The target was a DUF736 domain-containing protein from Hyphomicrobiales. Its binding site was a set of strands and neighboring loops with a mixture of acidic, basic and hydrophobic side chains.

Target sequence: MASTLATLSRTENGFRGTLSTLTIKAPIAVLENRTKKDGSDEPDFRVIATKNGFEVGAAWTRTTKTSGKEYISVSLTAPEFGKIFANIAQAPGGKEDEYVMIWNPGEN

Starting nanobody (VHH): QLQLVESGGGLVQAGGSMRLSCAASRNIRYLTVGWHRQAPGKQRELVAKIFRTTPYYADSVKGRFTISRDNTKNTVYLQMNSLKVEDTAVYYCAATRSIRREYYWGQGTQVTVSS

Computed backbone of the complex, before any changes:
Amino acid sequence: MASTLATLSRTENGFRGTLSTLTIKAPIAVLENRTKKDGSDEPDFRVIATKNGFEVGAAWTRTTKTSGKEYISVSLTAPEFGKIFANIAQAPGGKEDEYVMIWNPGEN
Amino acid sequence: QLQLVESGGGLVQAGGSMRLSCAASRNIRYLTVGWHRQAPGKQRELVAKIFRTTPYYADSVKGRFTISRDNTKNTVYLQMNSLKVEDTAVYYCAATRSIRREYYWGQGTQVTVSS
């Protein structure tokens, strides 16, 4: 069963919202890596806890092979929870500029 | 605002080749840029798109069309080979930021494939 870790809004530099889990409630920004060079292994986005600047994760734009739909793959790493994987996609219901970060347990 | 200008369209015989260009008014390195086409009486459909170095192609054009980009010229190309009459359409360049639904569109360029 997938769980929503954050509701996000698009910003000029990426996304922002609040990371919410059982024990965590932290404002975050998902920031476009505008200095990434072609051919680099650098992420397309960095995920920052906005209160203290802690880099909690990184993200990459992916495209499905079957339909060509884009999504953003997220890796979050912090001492509080180790490493988890999630995706950013548009929120269900078709609302513009609303996005969700969804955790799918069973993926490392 | 981002402006996109298509060029390279025209008339070509079936089996022939044609290259479309899409010139952007600003840096496109971090955008998804692609080509859609609309034949008369049909809905606009995705043909190909590229983000950084990763392309995607519609099934109807796989193996015949190649998308590429030149970031130093802010230009994306569509090389169309083995053209068929059913490839006849207005081809539009489109660009967007990652996973955003709203696109910037060019004005379109006509491609006509005669038998």

All structures and binding outcomes here were predictions, with no measurements behind them. Residues were numbered sequentially along each chain, not by an antibody scheme, and each nanobody mutant was built on and compared with the best design so far.

R29→G removed a CDR1 arginine that formed a salt bridge with target D38. Predicted affinity rose, and the mutation was kept. The glycine only grazed D38, but binder R52 now packed against that aspartate and binder Y30 against target E32. Y30 lost a hydrogen bond to the backbone of target R34, and binder Y56 lost contact with target T63. A small, flexible residue may have let the neighboring side chains settle more favorably.

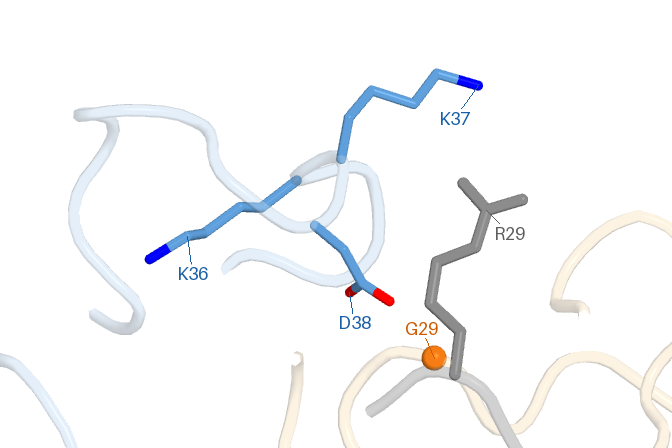
R29→G, with the old side chain in gray, the new residue in orange and target K36, K37 and D38 in blue. The close-ups each come from a single predicted structure, whose polar contacts are dashed; the text counts only contacts that most of the models share.

F51→D + R52→H changed adjacent CDR2 residues. F51 lay against target D44 and T61, while R52 formed salt bridges with target D38 and D44 and a hydrogen bond to the backbone of target K36. The mutant ranked far worse and was dropped. It could not be placed reliably on the target. Adding an acid and removing a positive charge beside two aspartates probably spoiled the charge match, though neither mutation could be blamed individually.

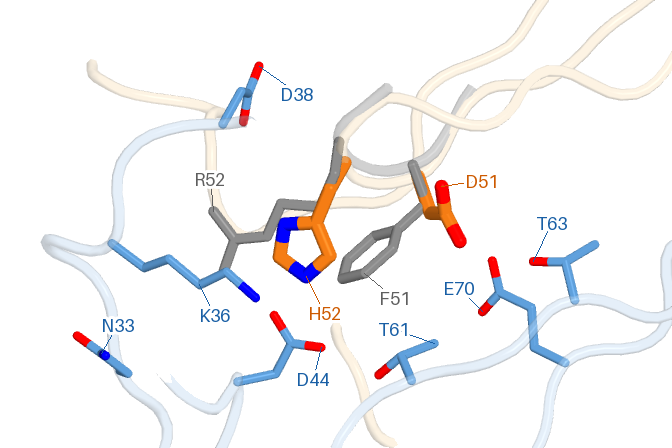
F51→D + R52→H laid onto the earlier pose, near target K36, D38, D44 and T61.

I99→L altered a CDR3 residue nestled among target F15, E70, Y71, I72, I88, A89 and Y99, with its backbone hydrogen-bonded to E70. This mutant came out ahead in the prediction and became the best design so far. Leucine kept these contacts except the one with F15, and added a backbone hydrogen bond to target Y99. Moving the side-chain branch outward may have let the main chain fit better while keeping this largely hydrophobic pocket filled.

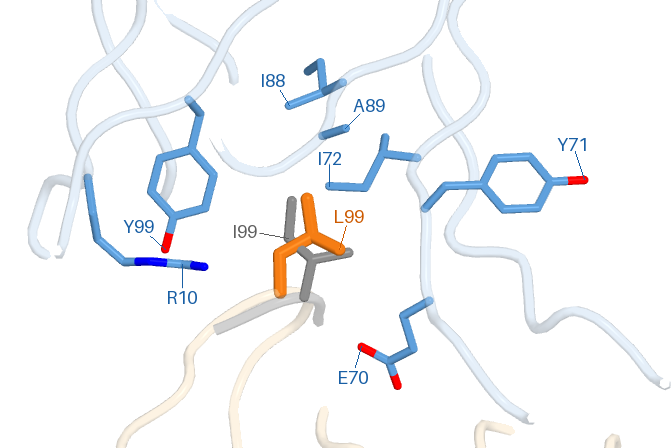
I99→L among target E70, Y71, I72, I88, A89 and Y99.

In Y30→D + K49→Y, the original tyrosine rested on target E32 and R34, and the lysine touched target G68 and hydrogen-bonded to its backbone. The predicted effect was strongly negative, so both original residues stayed. With no dependable model of the complex, the cause was uncertain. Aspartate could have been repelled by E32, or a rigid ring could have fitted poorly where the slender lysine had reached G68.

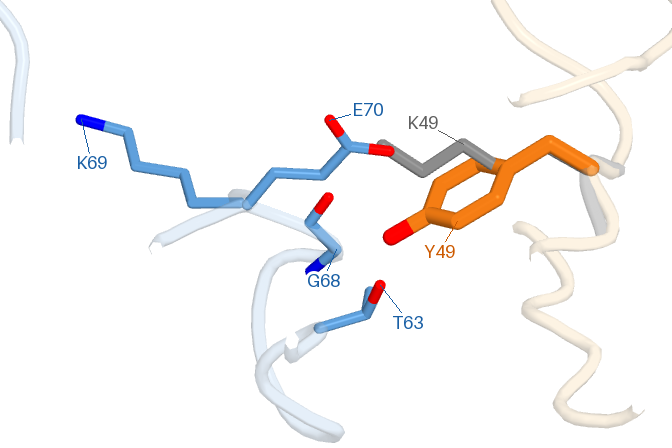
K49→Y laid onto the earlier pose, beside target T63, G68, K69 and E70.

F51→H exchanged the phenyl ring lying on target D44 and T61 for a smaller, more polar one. Predicted affinity was essentially unchanged, and phenylalanine was retained. Histidine still packed against T61 but no longer against D44. Elsewhere, binder R52 gained a hydrogen bond to the backbone of target N33, and binder R69 a salt bridge with target D38, which may have offset the lost packing.

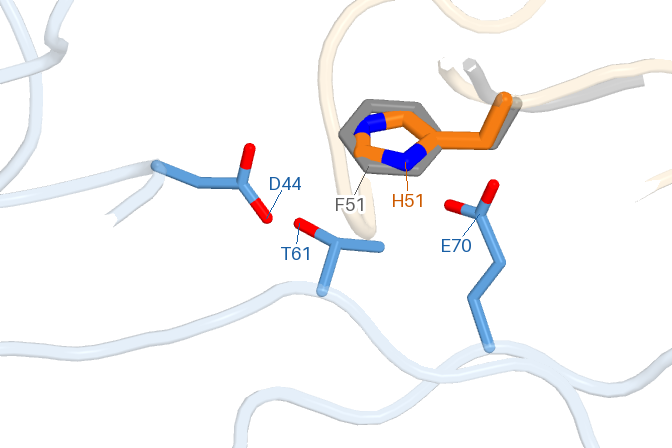
F51→H next to target D44, T61 and E70.

G29→R put arginine back where glycine made only glancing contact with target D38. Predicted affinity fell sharply, and glycine stayed. No convincing bound arrangement emerged, although the starting design had accommodated this arginine. The direction agreed with a preference for a small or flexible residue here, but the contacts did not explain the size of the drop.

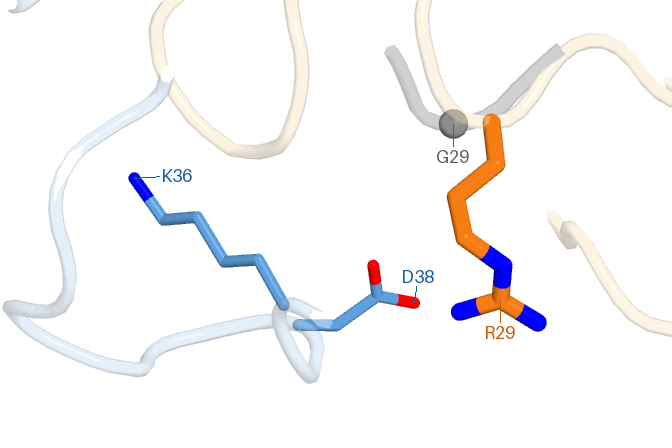
G29→R beside target K36 and D38.

T32→Y replaced a CDR1 threonine that hydrogen-bonded to target E70. The mutation was predicted to be very harmful and was discarded. The binder's position was too uncertain to assign new contacts. Tyrosine also carries a hydroxyl, but holds it much farther from the backbone, so it probably could not make the same bond without crowding the interface.

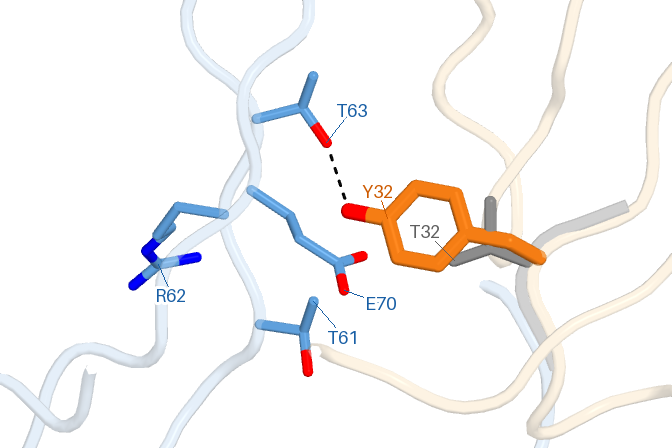
T32→Y near target T61, R62, T63 and E70.

Y56→F + R100→S combined changes in CDR2 and CDR3. Y56 lay against target S67 and G68 and hydrogen-bonded to the S67 backbone, while R100 sat near another positive charge, target R10. The pair ranked better, and both mutations were carried forward. F56 gave up the hydrogen bond but extended its packing to target T66. S100 only brushed target R10 and Y99, and binder R97 now packed against R10. Either reduced repulsion or better loop packing could have contributed, and this mutant alone could not distinguish them.

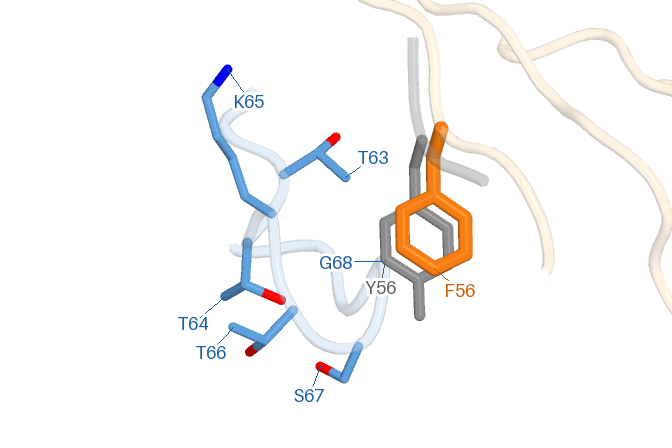
Y56→F alongside target residues T63 to G68.

R52→W put a bulky aromatic group in place of the arginine that paired with target D38 and D44 and bonded to the backbone of target K36. It came out far behind in the prediction and was not kept. No trustworthy complex was obtained. The likely cost was the two salt bridges, which a neutral ring cannot form.

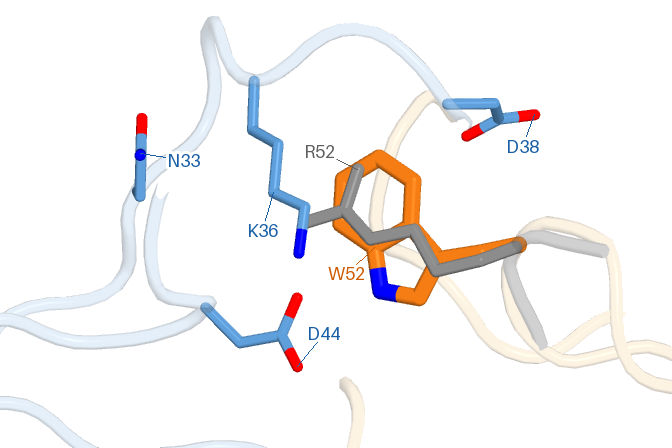
R52→W laid onto the earlier pose, among target N33, K36, D38 and D44.

R52→Y replaced the same arginine, held between target K36, D38 and D44, with a smaller, hydroxyl-bearing ring. Predicted affinity fell steeply, and arginine remained. This mutant also lacked a well-defined placement. Both tyrosine and tryptophan can donate a hydrogen bond, so their results suggested that the acidic patch needed the charge or flexible reach of arginine.

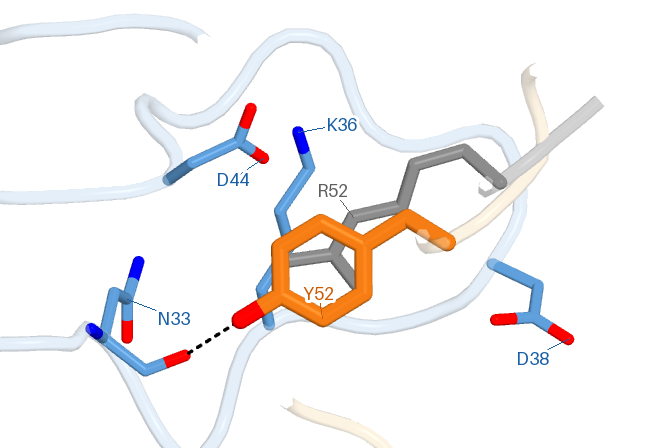
R52→Y with target N33, K36, D38 and D44.

F56→Y returned a hydroxyl to the ring that lay along target T66, S67 and G68. The change was predicted to be harmless but brought no clear gain, so F56 stayed. Tyrosine recovered the hydrogen bond to the S67 backbone and lost the T66 contact, apparently an even trade. Because binder S100 was still present, this pointed to R100→S as the main source of the earlier pair's advantage.

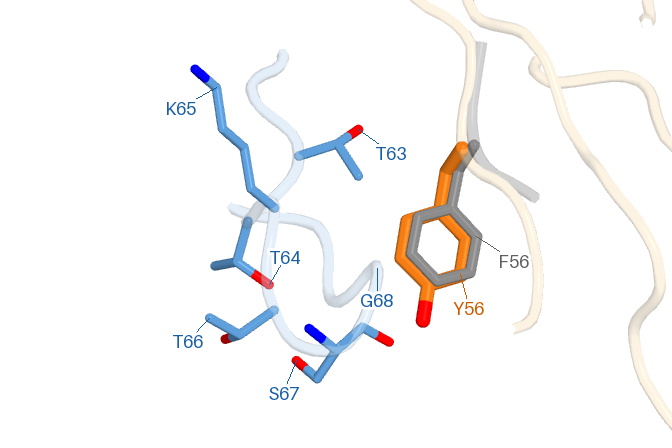
F56→Y near target T66, S67 and G68.

S98→Y enlarged a CDR3 serine tucked against target F45, T61 and I72, which hydrogen-bonded to T61 and, through its own backbone, to target R10. The mutant ranked much worse and was set aside. Tyrosine kept the R10 bond, packed against target T61, E70 and I72, and bonded to the backbones of target R62 and Y71, while binder R101 gained a backbone bond to target E96. However, the F45 contact and T61 hydrogen bond disappeared, and binder N27, F51 and R52 lost contacts with target R34, D44 and D38, respectively. The ring seemed to have gained its own contacts by unsettling the wider interface.

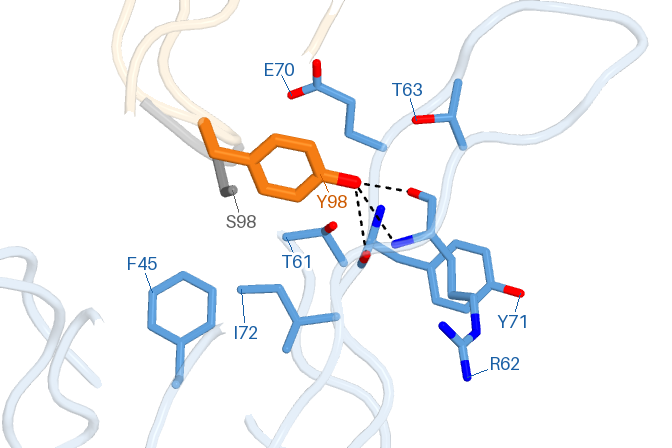
S98→Y among target F45, T61, R62, E70, Y71 and I72.

R97→T + L99→Y changed the residues on either side of that serine. R97 formed a salt bridge with target E32, packed against target R10 and hydrogen-bonded to the backbones of target T11 and E12. L99 occupied the pocket around target I72, I88 and Y99. The predicted effect was large and negative, and neither mutation was adopted. The modelled complex was too doubtful to interpret. Threonine was probably too short to replace arginine, and tyrosine may have overfilled the pocket, but their shares could not be separated.

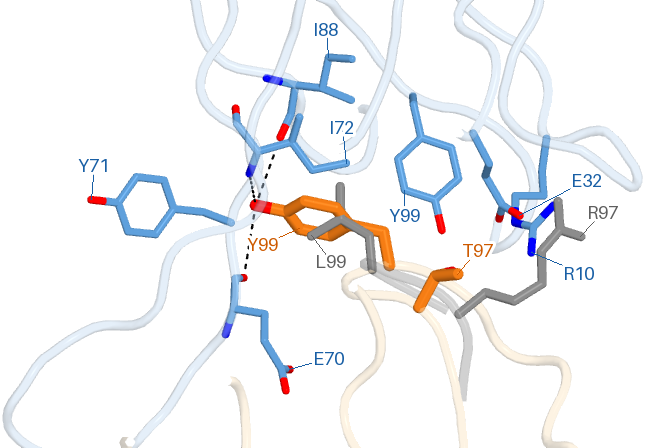
R97→T + L99→Y with target R10, E32, I72, I88 and Y99.

Y30→R + F56→Y altered the ring resting on target E32 and R34 and the one lying along target T66 to G68. This mutant came out far behind the best design so far in the prediction and was dropped. R30 formed a salt bridge with E32 and still touched R34, Y56 touched only S67 and G68, and binder T32 gained packing against target E70. Binder N27 and R52 lost their hydrogen bonds to the target backbone, and binder S98 lost contact with target F45. Since F56→Y alone had been neutral, Y30→R was the likely cause, perhaps because it placed a positive charge against R34.

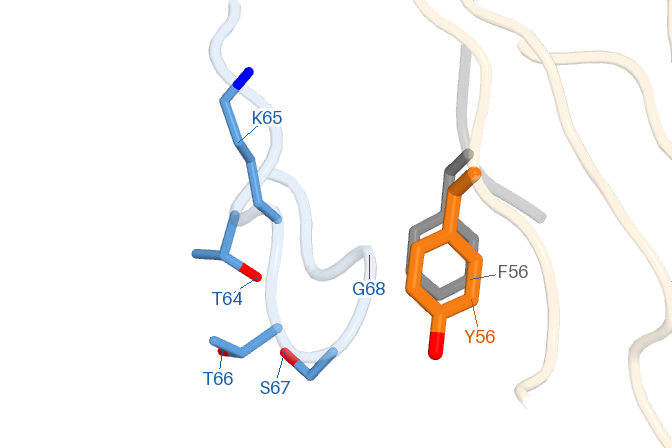
F56→Y beside target residues T64 to G68.

R97→M substituted a long, neutral side chain for the arginine that bonded to target T11, E12 and E32 while lying close to the positive charges of target R10 and R34. Predicted affinity fell, and arginine was retained. Methionine preserved only the packing against R10. The salt bridge and hydrogen bonds were apparently worth more than relief from the nearby like charges.

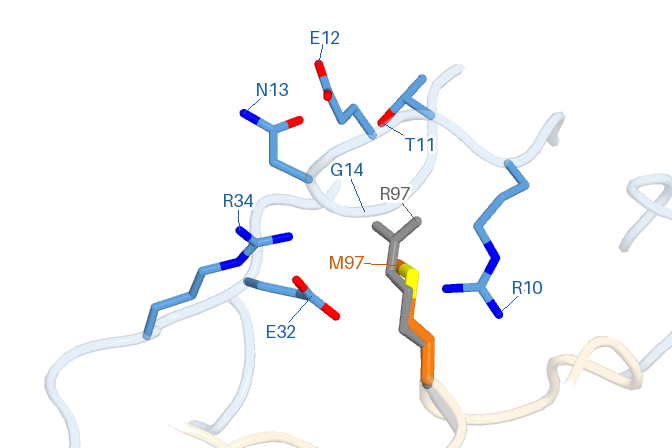
R97→M near target R10, T11, E12, E32 and R34.

L99→K introduced a charge where leucine sat among target E70, Y71, I72, I88, A89 and Y99, with backbone hydrogen bonds to target E70 and Q90. It was predicted to be severely harmful and was not carried forward. No reliable binding geometry was found. Burying an ammonium group among mostly nonpolar side chains means stripping away its water, which probably accounted for the loss.

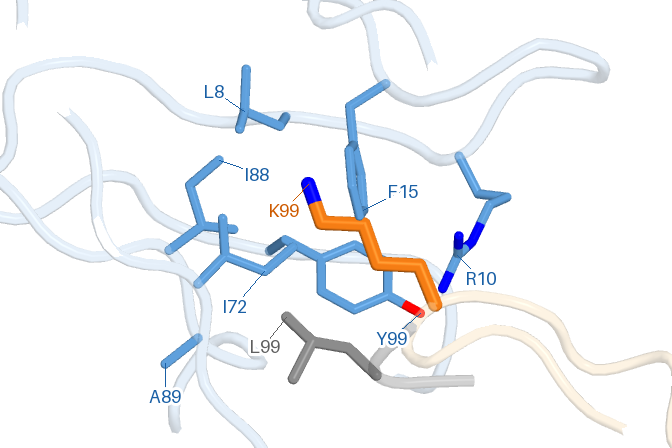
L99→K laid onto the earlier pose, among target L8, F15, I72, I88 and Y99.

The best design overall carried R29→G + Y56→F + I99→L + R100→S and ranked far better than the start in predicted affinity.

Final sequence: QLQLVESGGGLVQAGGSMRLSCAASRNIGYLTVGWHRQAPGKQRELVAKIFRTTPFYADSVKGRFTISRDNTKNTVYLQMNSLKVEDTAVYYCAATRSLSREYYWGQGTQVTVSS

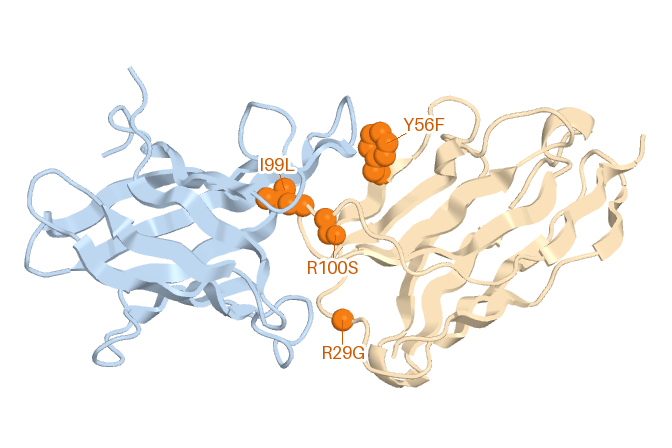
The whole final complex, with the target in pale blue, the binder in pale orange and the side chains that differ from the start as orange spheres.

In the binder's CDR3, the predictions favored an aliphatic residue at 99, with leucine ahead of isoleucine, for the pocket around target I72, I88 and Y99. Beside it they favored a small serine at 98, arginine at 97 to reach target E32 and the nearby backbone, and apparently serine over arginine at 100, near target R10. In CDR2 they favored arginine at 52 for target D38 and D44, while accepting phenylalanine or histidine at 51 and phenylalanine or tyrosine at 56. In CDR1 they preferred glycine at 29, tyrosine at 30 across target E32 and R34, and a compact threonine at 32 for target E70.

The changes to avoid, by these predictions, were bulky rings at binder positions 32, 52 and 98, positive charge at 29 and 99, loss of the polar contacts at 97, and probably charged residues at 30. A new salt bridge or hydrogen bond did not ensure a better prediction when contacts elsewhere in the interface were lost.